A phenylalanine on a strand near the start of the chain is the landmark of this site, with a run of loop residues leading up to it and a second, hydrophobic strand nearby. The target is a 3-dehydroquinate synthase domain-containing protein from an unclassified Chloroflexota bacterium, possibly just one domain of it.

Target sequence: MKQINTLPAIHFIPFSEINEQRPILLIFSTPAWNAVKDNLHLTIDVQPEPMQATTPHCDSLITPQPSFSEEVYAVGGGLVADAGKYMAFKLGLPLVVIPTAL

Starting minibinder, 70 residues: QERRENDFDIIIYLPESIIEEMEELLQEAEESFERRFAEAAGDPKELREIRNSYIELAIRLAALIQKREQ

The predicted pose of the binder on its target:
């Protein structure tokens, strides 16, 4: 009998294999984005830079709701990833993380 | 309606050179996190905290290994 795994599956994929054709909500920190942006060709619907990962702040960044976004990209460290997890849950969209040491 | 917190896998894009090591490190932790997840007995708050910790661990390890490679 197959056991249902309740932890999320985490997939590590080479950064060089990014081939995103869908419009995205791009959540970022400026240093992290500057480190990767020249290597990416993304269709960006909305591009918020969160100052904190609190519910009121994140809600303010996705109100009004992004009209075209089909995925959430979080480009940055822990604060950005936390905000991305919340926003992806709130919008019902998949989450992609590009972590940087910055 | 497709809004289900547990239905989406998490994708983390990394330099190819560190992926095998990242997979090994996360595999070593996975059993511990699965046991904690089962011990939470469906408590939504505890499940969310464990899930967030698992994702955060993966991100922190990736940052450390990327820094080491520089």
């Amino acid at each position: 009998m197959k056991q249902i795994n309740t932890l999320p599956a985490i997939h590590f994929i080479p950064f060089s294999e990014i081939n995103e054709q869908r419009p995205i909500l791009l959540i970022f920190s400026t240093p992290a984005w500057n480190a990767v942006k020249d290597n990416l060709h993304l269709t960006i619907d909305v591009q918020p830079e969160p100052m904190q990962a609190t519910t009121p702040h994140c809600d303010s960044l996705i109100t009004p709701q992004p009209s075209f976004s089909e995925e959430v990209y979080a480009v940055g460290g822990g604060l950005v990833a936390d905000a991305g997890k919340y926003m992806a849950f709130k919008l019902g969209l998949p989450l992609v993380v590009i972590p940087t040491a910055l | 309606q497709e809004r289900r917190e547990n239905d989406f896998d998490i994708i983390i894009y990394l330099p190819e050179s560190i992926i095998e090591e990242m997979e090994e490190l996360l595999q070593e932790a996975e059993e511990s996190f699965e046991r904690r997840f089962a011990e939470a007995a469906g408590d939504p708050k505890e499940l969310r905290e464990i899930r967030n910790s698992y994702i955060e661990l993966a991100i922190r390890l990736a940052a450390l290994i990327q820094k080491r490679e520089q």

The binder's strand, residues 10 to 14, makes backbone hydrogen bonds with both target strands, while its two helices cover the target's Phe12 and the loop around Leu7 and Pro8. All structures and binding outcomes here are computed, and none is measured.

Trial 1 makes D9Y and E16L, and the variant is predicted to bind far less strongly than the start. The binder's Asp9, just before its strand, hydrogen-bonds to the target's His11, whereas tyrosine touches only the target's Ala9. Leu16 meets the target's Pro14 as the glutamate did. The pose shifts, plausibly because a polar anchor is lost, though neither edit is tested alone.

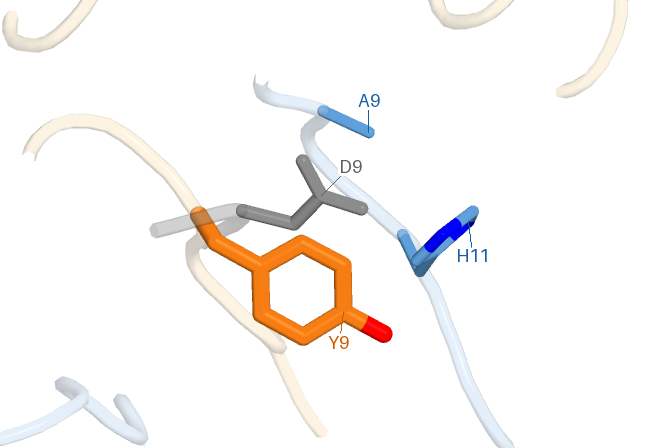
D9Y beside the target's Ala9 and His11, with the old side chain gray, the new one orange and target residues blue. Dashes in these pictures mark polar contacts in a single prediction; some don't hold up in repeat predictions, and the text doesn't count them.

Trial 2 pairs F33I with Y54I, one in each helix, and the modelled binder is much looser than the best design so far. Ile33 still meets the target's Leu7. Tyr54 spanned the target's Leu7, Pro8 and Ile10, but isoleucine reaches only Ile10. The shorter side chains probably leave this nonpolar stretch poorly covered.

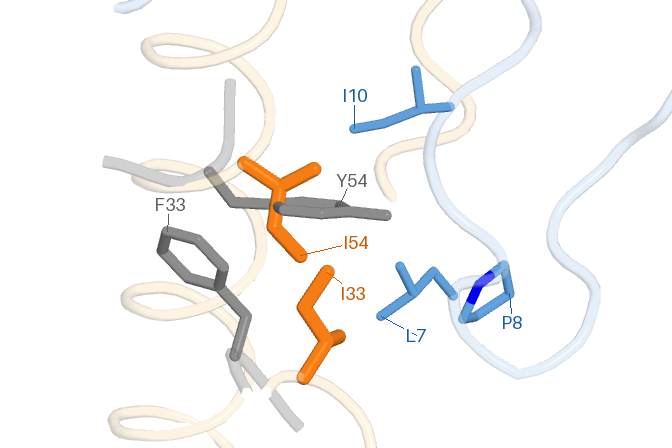
Y54I and F33I with the target's Leu7, Pro8 and Ile10.

Trial 3 brings E2L and R51F, and the predicted affinity exceeds that of the best design so far. In the binder's second helix, Arg51 touched only the target's Pro8, and phenylalanine adds Ile4, Leu7 and Phe89. Near the binder's N-terminus, Leu2 finds the target's Ile13, where glutamate had no steady partner. Each edit trades a charge for a hydrophobic group against nonpolar surface, so either could account for the gain. Both are carried forward.

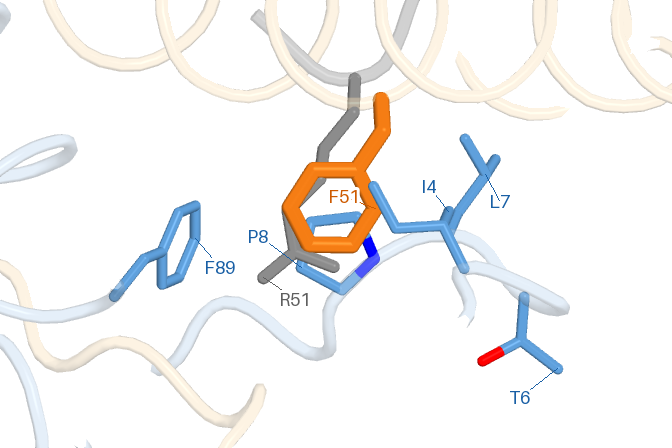
R51F among the target's Ile4, Thr6, Leu7, Pro8 and Phe89.

Trial 4 combines I10T and L26K, and the computed effect on binding is about neutral. Thr10 keeps the strand's backbone bonds to the target's Ala9 and His11 and its contact with Leu95, but lets go of Pro8. In the first helix, Lys26 stays against the target's Phe12 and swaps hydrophobic contact with the target's Ile10 for a hydrogen bond to its backbone. Neither edit is kept.

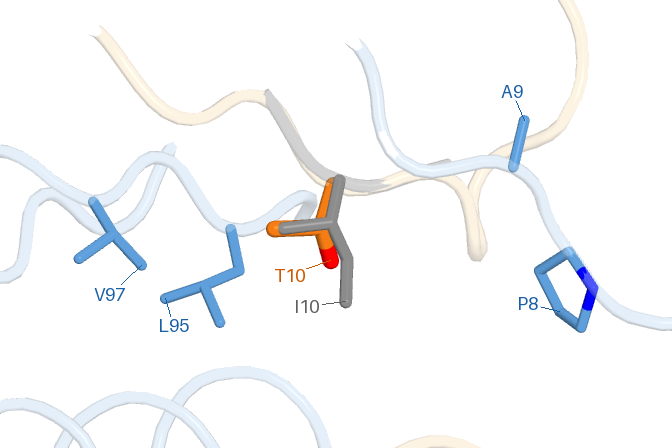
I10T with the target's Pro8, Ala9, Leu95 and Val97.

Trial 5 joins I10T to L47Q, and the interface is predicted to bind better. Thr10 behaves as before, and the binder's Asp9 again gains a hydrogen bond to the backbone of the target's Ala9. Residue 47, in the second helix, only grazes the target's Ile4 as either leucine or glutamine. The contacts do little to explain why this pair outdoes the previous one. Both edits enter the best design so far.

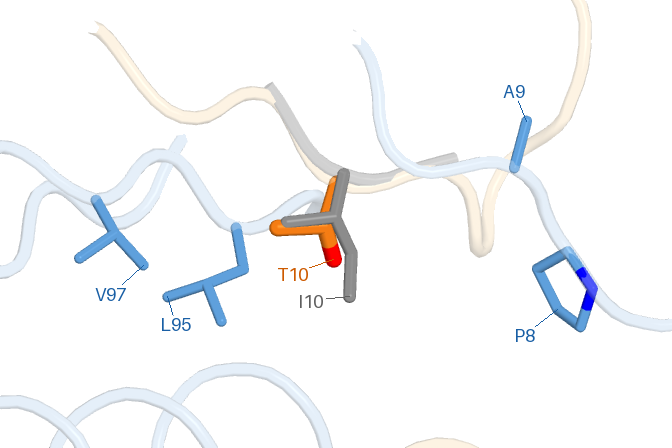
I10T, here accompanying L47Q, near the target's Pro8, Ala9, Leu95 and Val97.

Trial 6 makes R3D and F37M, and the variant is expected to bind less strongly. Asp3 removes a positive charge from beside the target's Arg22 but finds no steady partner. In the first helix, Phe37 lay along the target's Ile4, Thr6, Leu7 and Pro8, while methionine touches just Asn5 and Thr6. Losing the ring's hydrophobic coverage may outweigh any relief of repulsion.

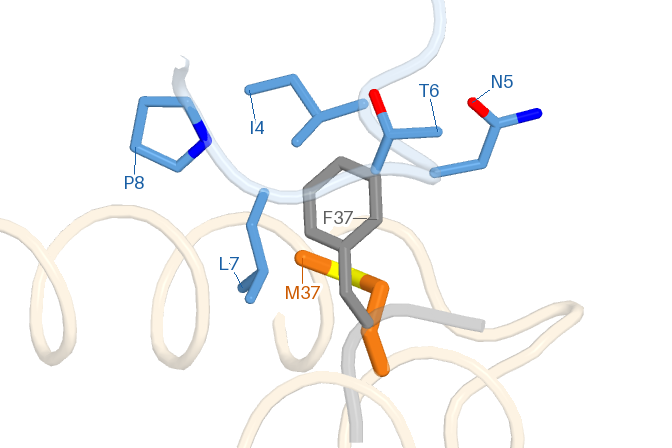
F37M along the target's loop from Ile4 to Pro8.

Trial 7 introduces F8L and I55H, and the binder is modelled as looser than the best design so far. The binder's loop residue Phe8 rested on the target's Pro8, which leucine merely brushes. In the second helix, His55 keeps the target's Ile10 and Lys85 and adds Pro8, but the binder's Phe51 loses the target's Ala9 and Ile10. A polar ring may fit this spot poorly, or the missing phenylalanine may be the cost.

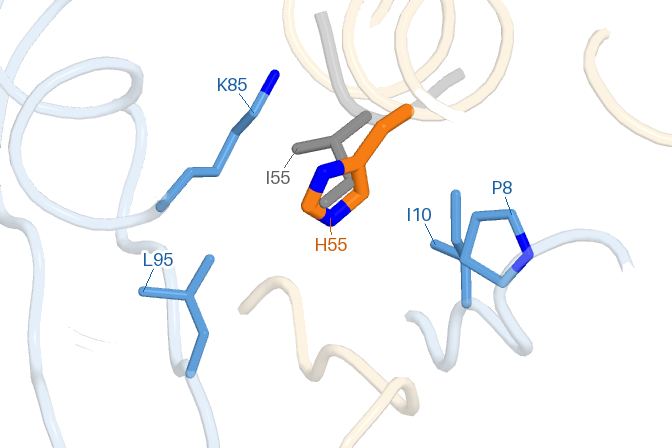
I55H with the target's Pro8, Ile10, Lys85 and Leu95.

Trial 8 tests I12L with I19K, and the predicted affinity trails far behind the best design so far. Leu12 preserves the strand's backbone bonds and trades the target's Pro99 for Val97. In the first helix, Ile19 sat against the target's Phe12, Ile13 and Pro14, and lysine loses Ile13. It also brings a charge to a nonpolar patch, which is probably costly.

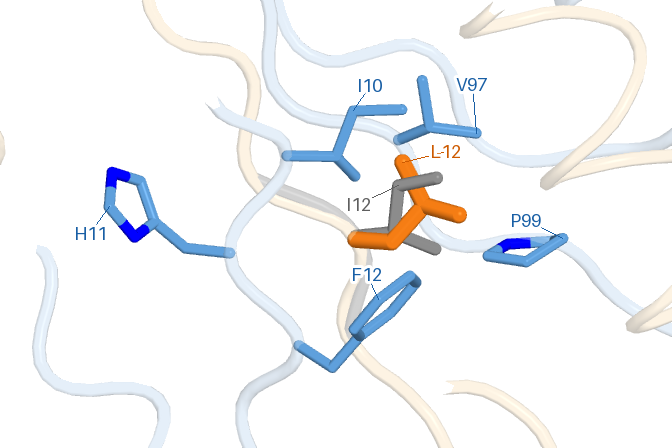
I12L with the target's Ile10, His11, Phe12, Val97 and Pro99.

Trial 9 couples I12L with E56S, and the computed effect on binding is roughly neutral. Leu12 again holds the backbone pairing and meets the target's Phe12 and Val97. In the second helix, Ser56 hydrogen-bonds to the target's Lys85, which glutamate hardly reached. Leucine thus seems tolerable, pointing to I19K as the main liability in trial 8. Neither edit is adopted.

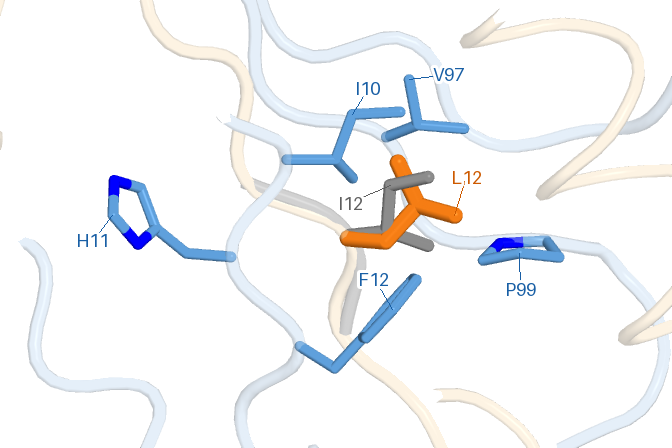
I12L, here accompanying E56S, near the target's Ile10, Phe12, Val97 and Pro99.

Trial 10 makes E16Y and F51V, and the interface is predicted to bind about as well. Tyr16, in the first helix, keeps the contact with the target's Pro14. Val51 retains only Pro8 of the target stretch from Leu7 to Ile10 that phenylalanine covered. A smaller hydrophobic residue may suffice there, unless the tyrosine is compensating. The best design so far stands.

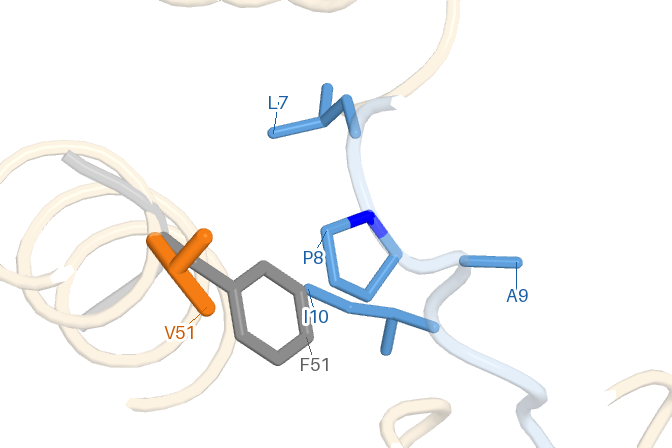
F51V with the target's Leu7, Pro8, Ala9 and Ile10.

Trial 11 puts I11F and L14E into the strand, and the variant is expected to bind far less strongly. Both keep their backbone bonds, and Phe11 adds the target's His11 to its neighbors Ile13 and Val96. Glu14, however, gives up the leucine's contacts with the target's Phe12 and Pro99. Lost hydrophobic fit is a likely cause, though the bulkier Phe11 may contribute.

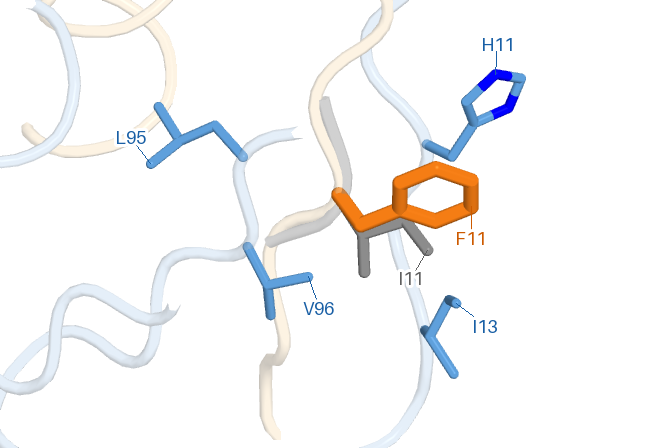
I11F with the target's His11, Ile13, Leu95 and Val96.

Trial 12 pairs Q1K with L14F, and the binder is predicted to be much looser than the best design so far. The complex cannot be modelled reliably, so the new contacts are unknown. The binder's Gln1 had no steady partner, which casts suspicion on position 14. The space by the target's Phe12 and Pro99 may suit leucine's shape as well as its hydrophobicity.

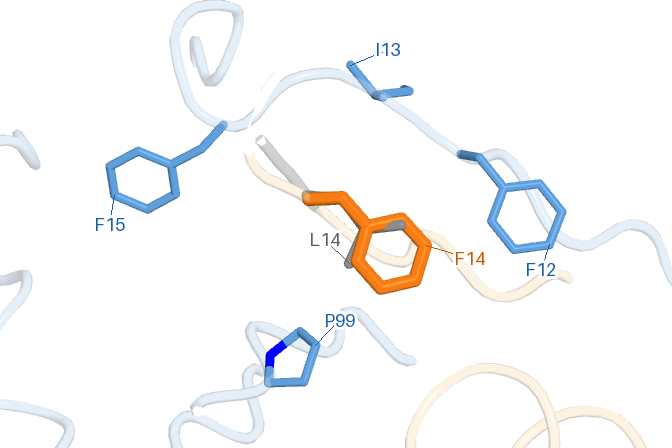
L14F with the target's Phe12, Ile13, Phe15 and Pro99.

Trial 13 combines I12L and F37M, and the computed affinity falls short of the best design so far. Leu12 repeats its contacts from trial 9. Met37 touches the target's Thr6 and Leu7 but misses Ile4 and Pro8. Since I12L appeared tolerable and trial 6 also lost ground with F37M, the missing ring is the likelier cause.

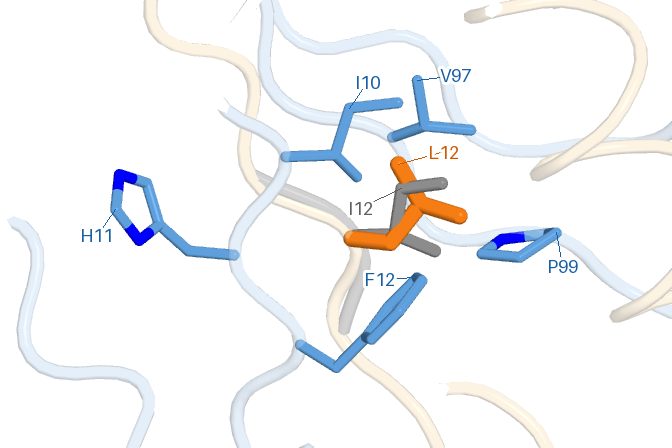
I12L, here accompanying F37M, near the target's Ile10, Phe12, Val97 and Pro99.

Trial 14 brings Y54T and Q70M, and the predicted effect on binding is detrimental. The binder's C-terminal residue has no steady target contact in either form. Thr54 keeps the target's Ile10 but loses Leu7, as isoleucine did in trial 2, suggesting that tyrosine's reach matters.

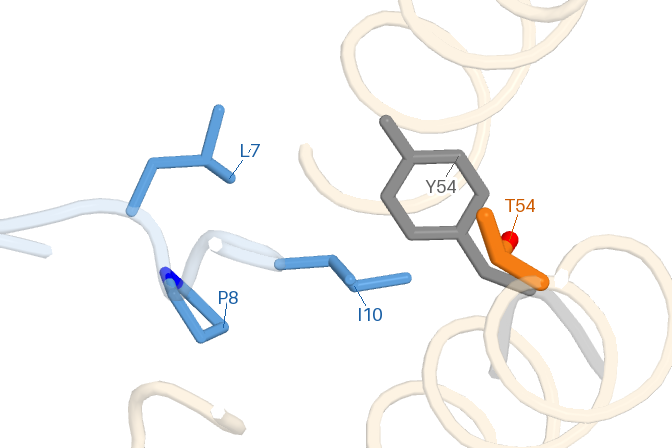
Y54T with the target's Leu7, Pro8 and Ile10.

Trial 15 makes Q47L and I55V, and the modelled interface binds worse. The restored Leu47 still only skims the target's Ile4, and Val55 keeps the target's Ile10 and Lys85. Nearby, the binder's Phe51 loses the target's Leu7, and its Asn52 loses side-chain contact with Lys85. Valine may fill the space less well, or glutamine may be preferable at 47, but the contacts do not settle it.

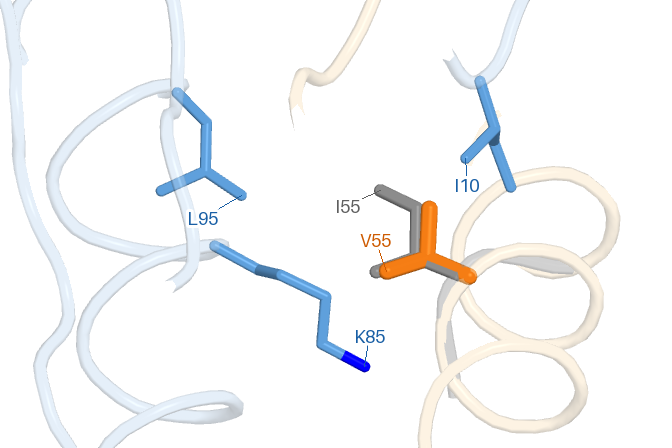
I55V with the target's Ile10, Lys85 and Leu95.

Trial 16 tests E16R with A58I, and the variant is predicted to bind far less strongly. Arg16 keeps the target's Pro14 and adds a salt bridge to its Glu17. In the second helix, Ala58 sat against the target's Phe12, and isoleucine also reaches the target's Ile10. Crowding at 58 could explain a loss despite these added contacts, although the edits are not separated.

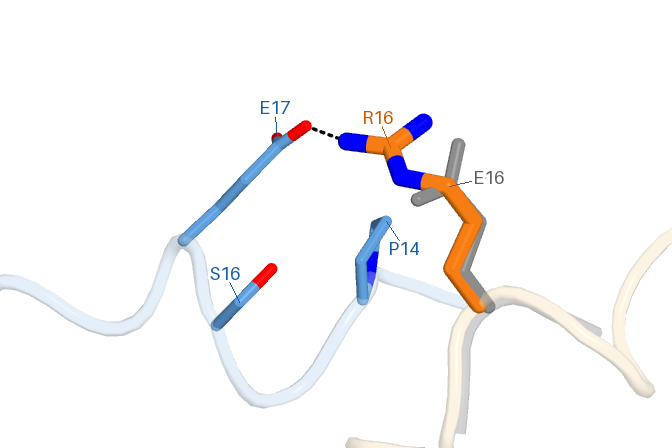
E16R with the target's Pro14, Ser16 and Glu17.

The best design overall comes from trial 5. It carries E2L, I10T, L47Q and R51F, has a confidently modelled interface, and is predicted to bind better than the start.

Final sequence: QLRRENDFDTIIYLPESIIEEMEELLQEAEESFERRFAEAAGDPKEQREIFNSYIELAIRLAALIQKREQ

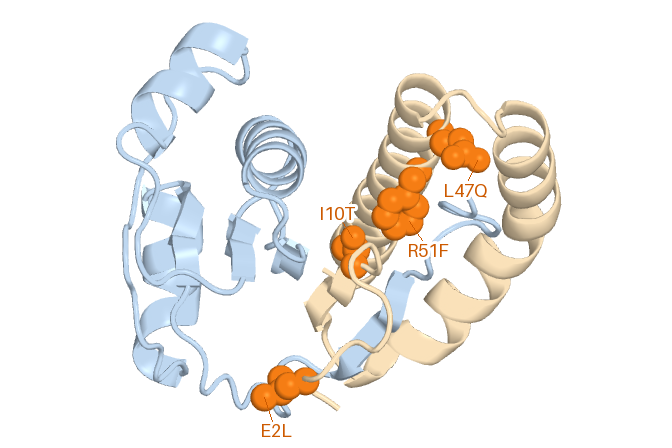
The whole final complex, with the target pale blue, the binder pale orange and side chains that differ from the start as orange spheres.

For this target, the predictions favor a binder strand that pairs with the target backbone at Ala9 to Phe15 and at Leu95 and Val97. On the binder, that means keeping Ile11, Tyr13 and Leu14, with threonine at 10, isoleucine or perhaps leucine at 12, and Asp9 to hydrogen-bond to the target's His11. Around the target's Phe12, they favor a hydrophobic Ile19 and a small Ala58 from the binder's helices. Over the target's stretch from Leu7 to Ile10, they favor the binder's aromatic Phe37 and Tyr54, a hydrophobic residue at 51, and Ile55.

The predictions argue against charge at binder positions 14 and 19, extra bulk at 14 and 58, and replacing the rings at 37 and 54 with smaller or more flexible side chains. A new salt bridge or hydrogen bond does not by itself ensure a predicted gain. Because the edits come in pairs, each single-position preference remains an inference.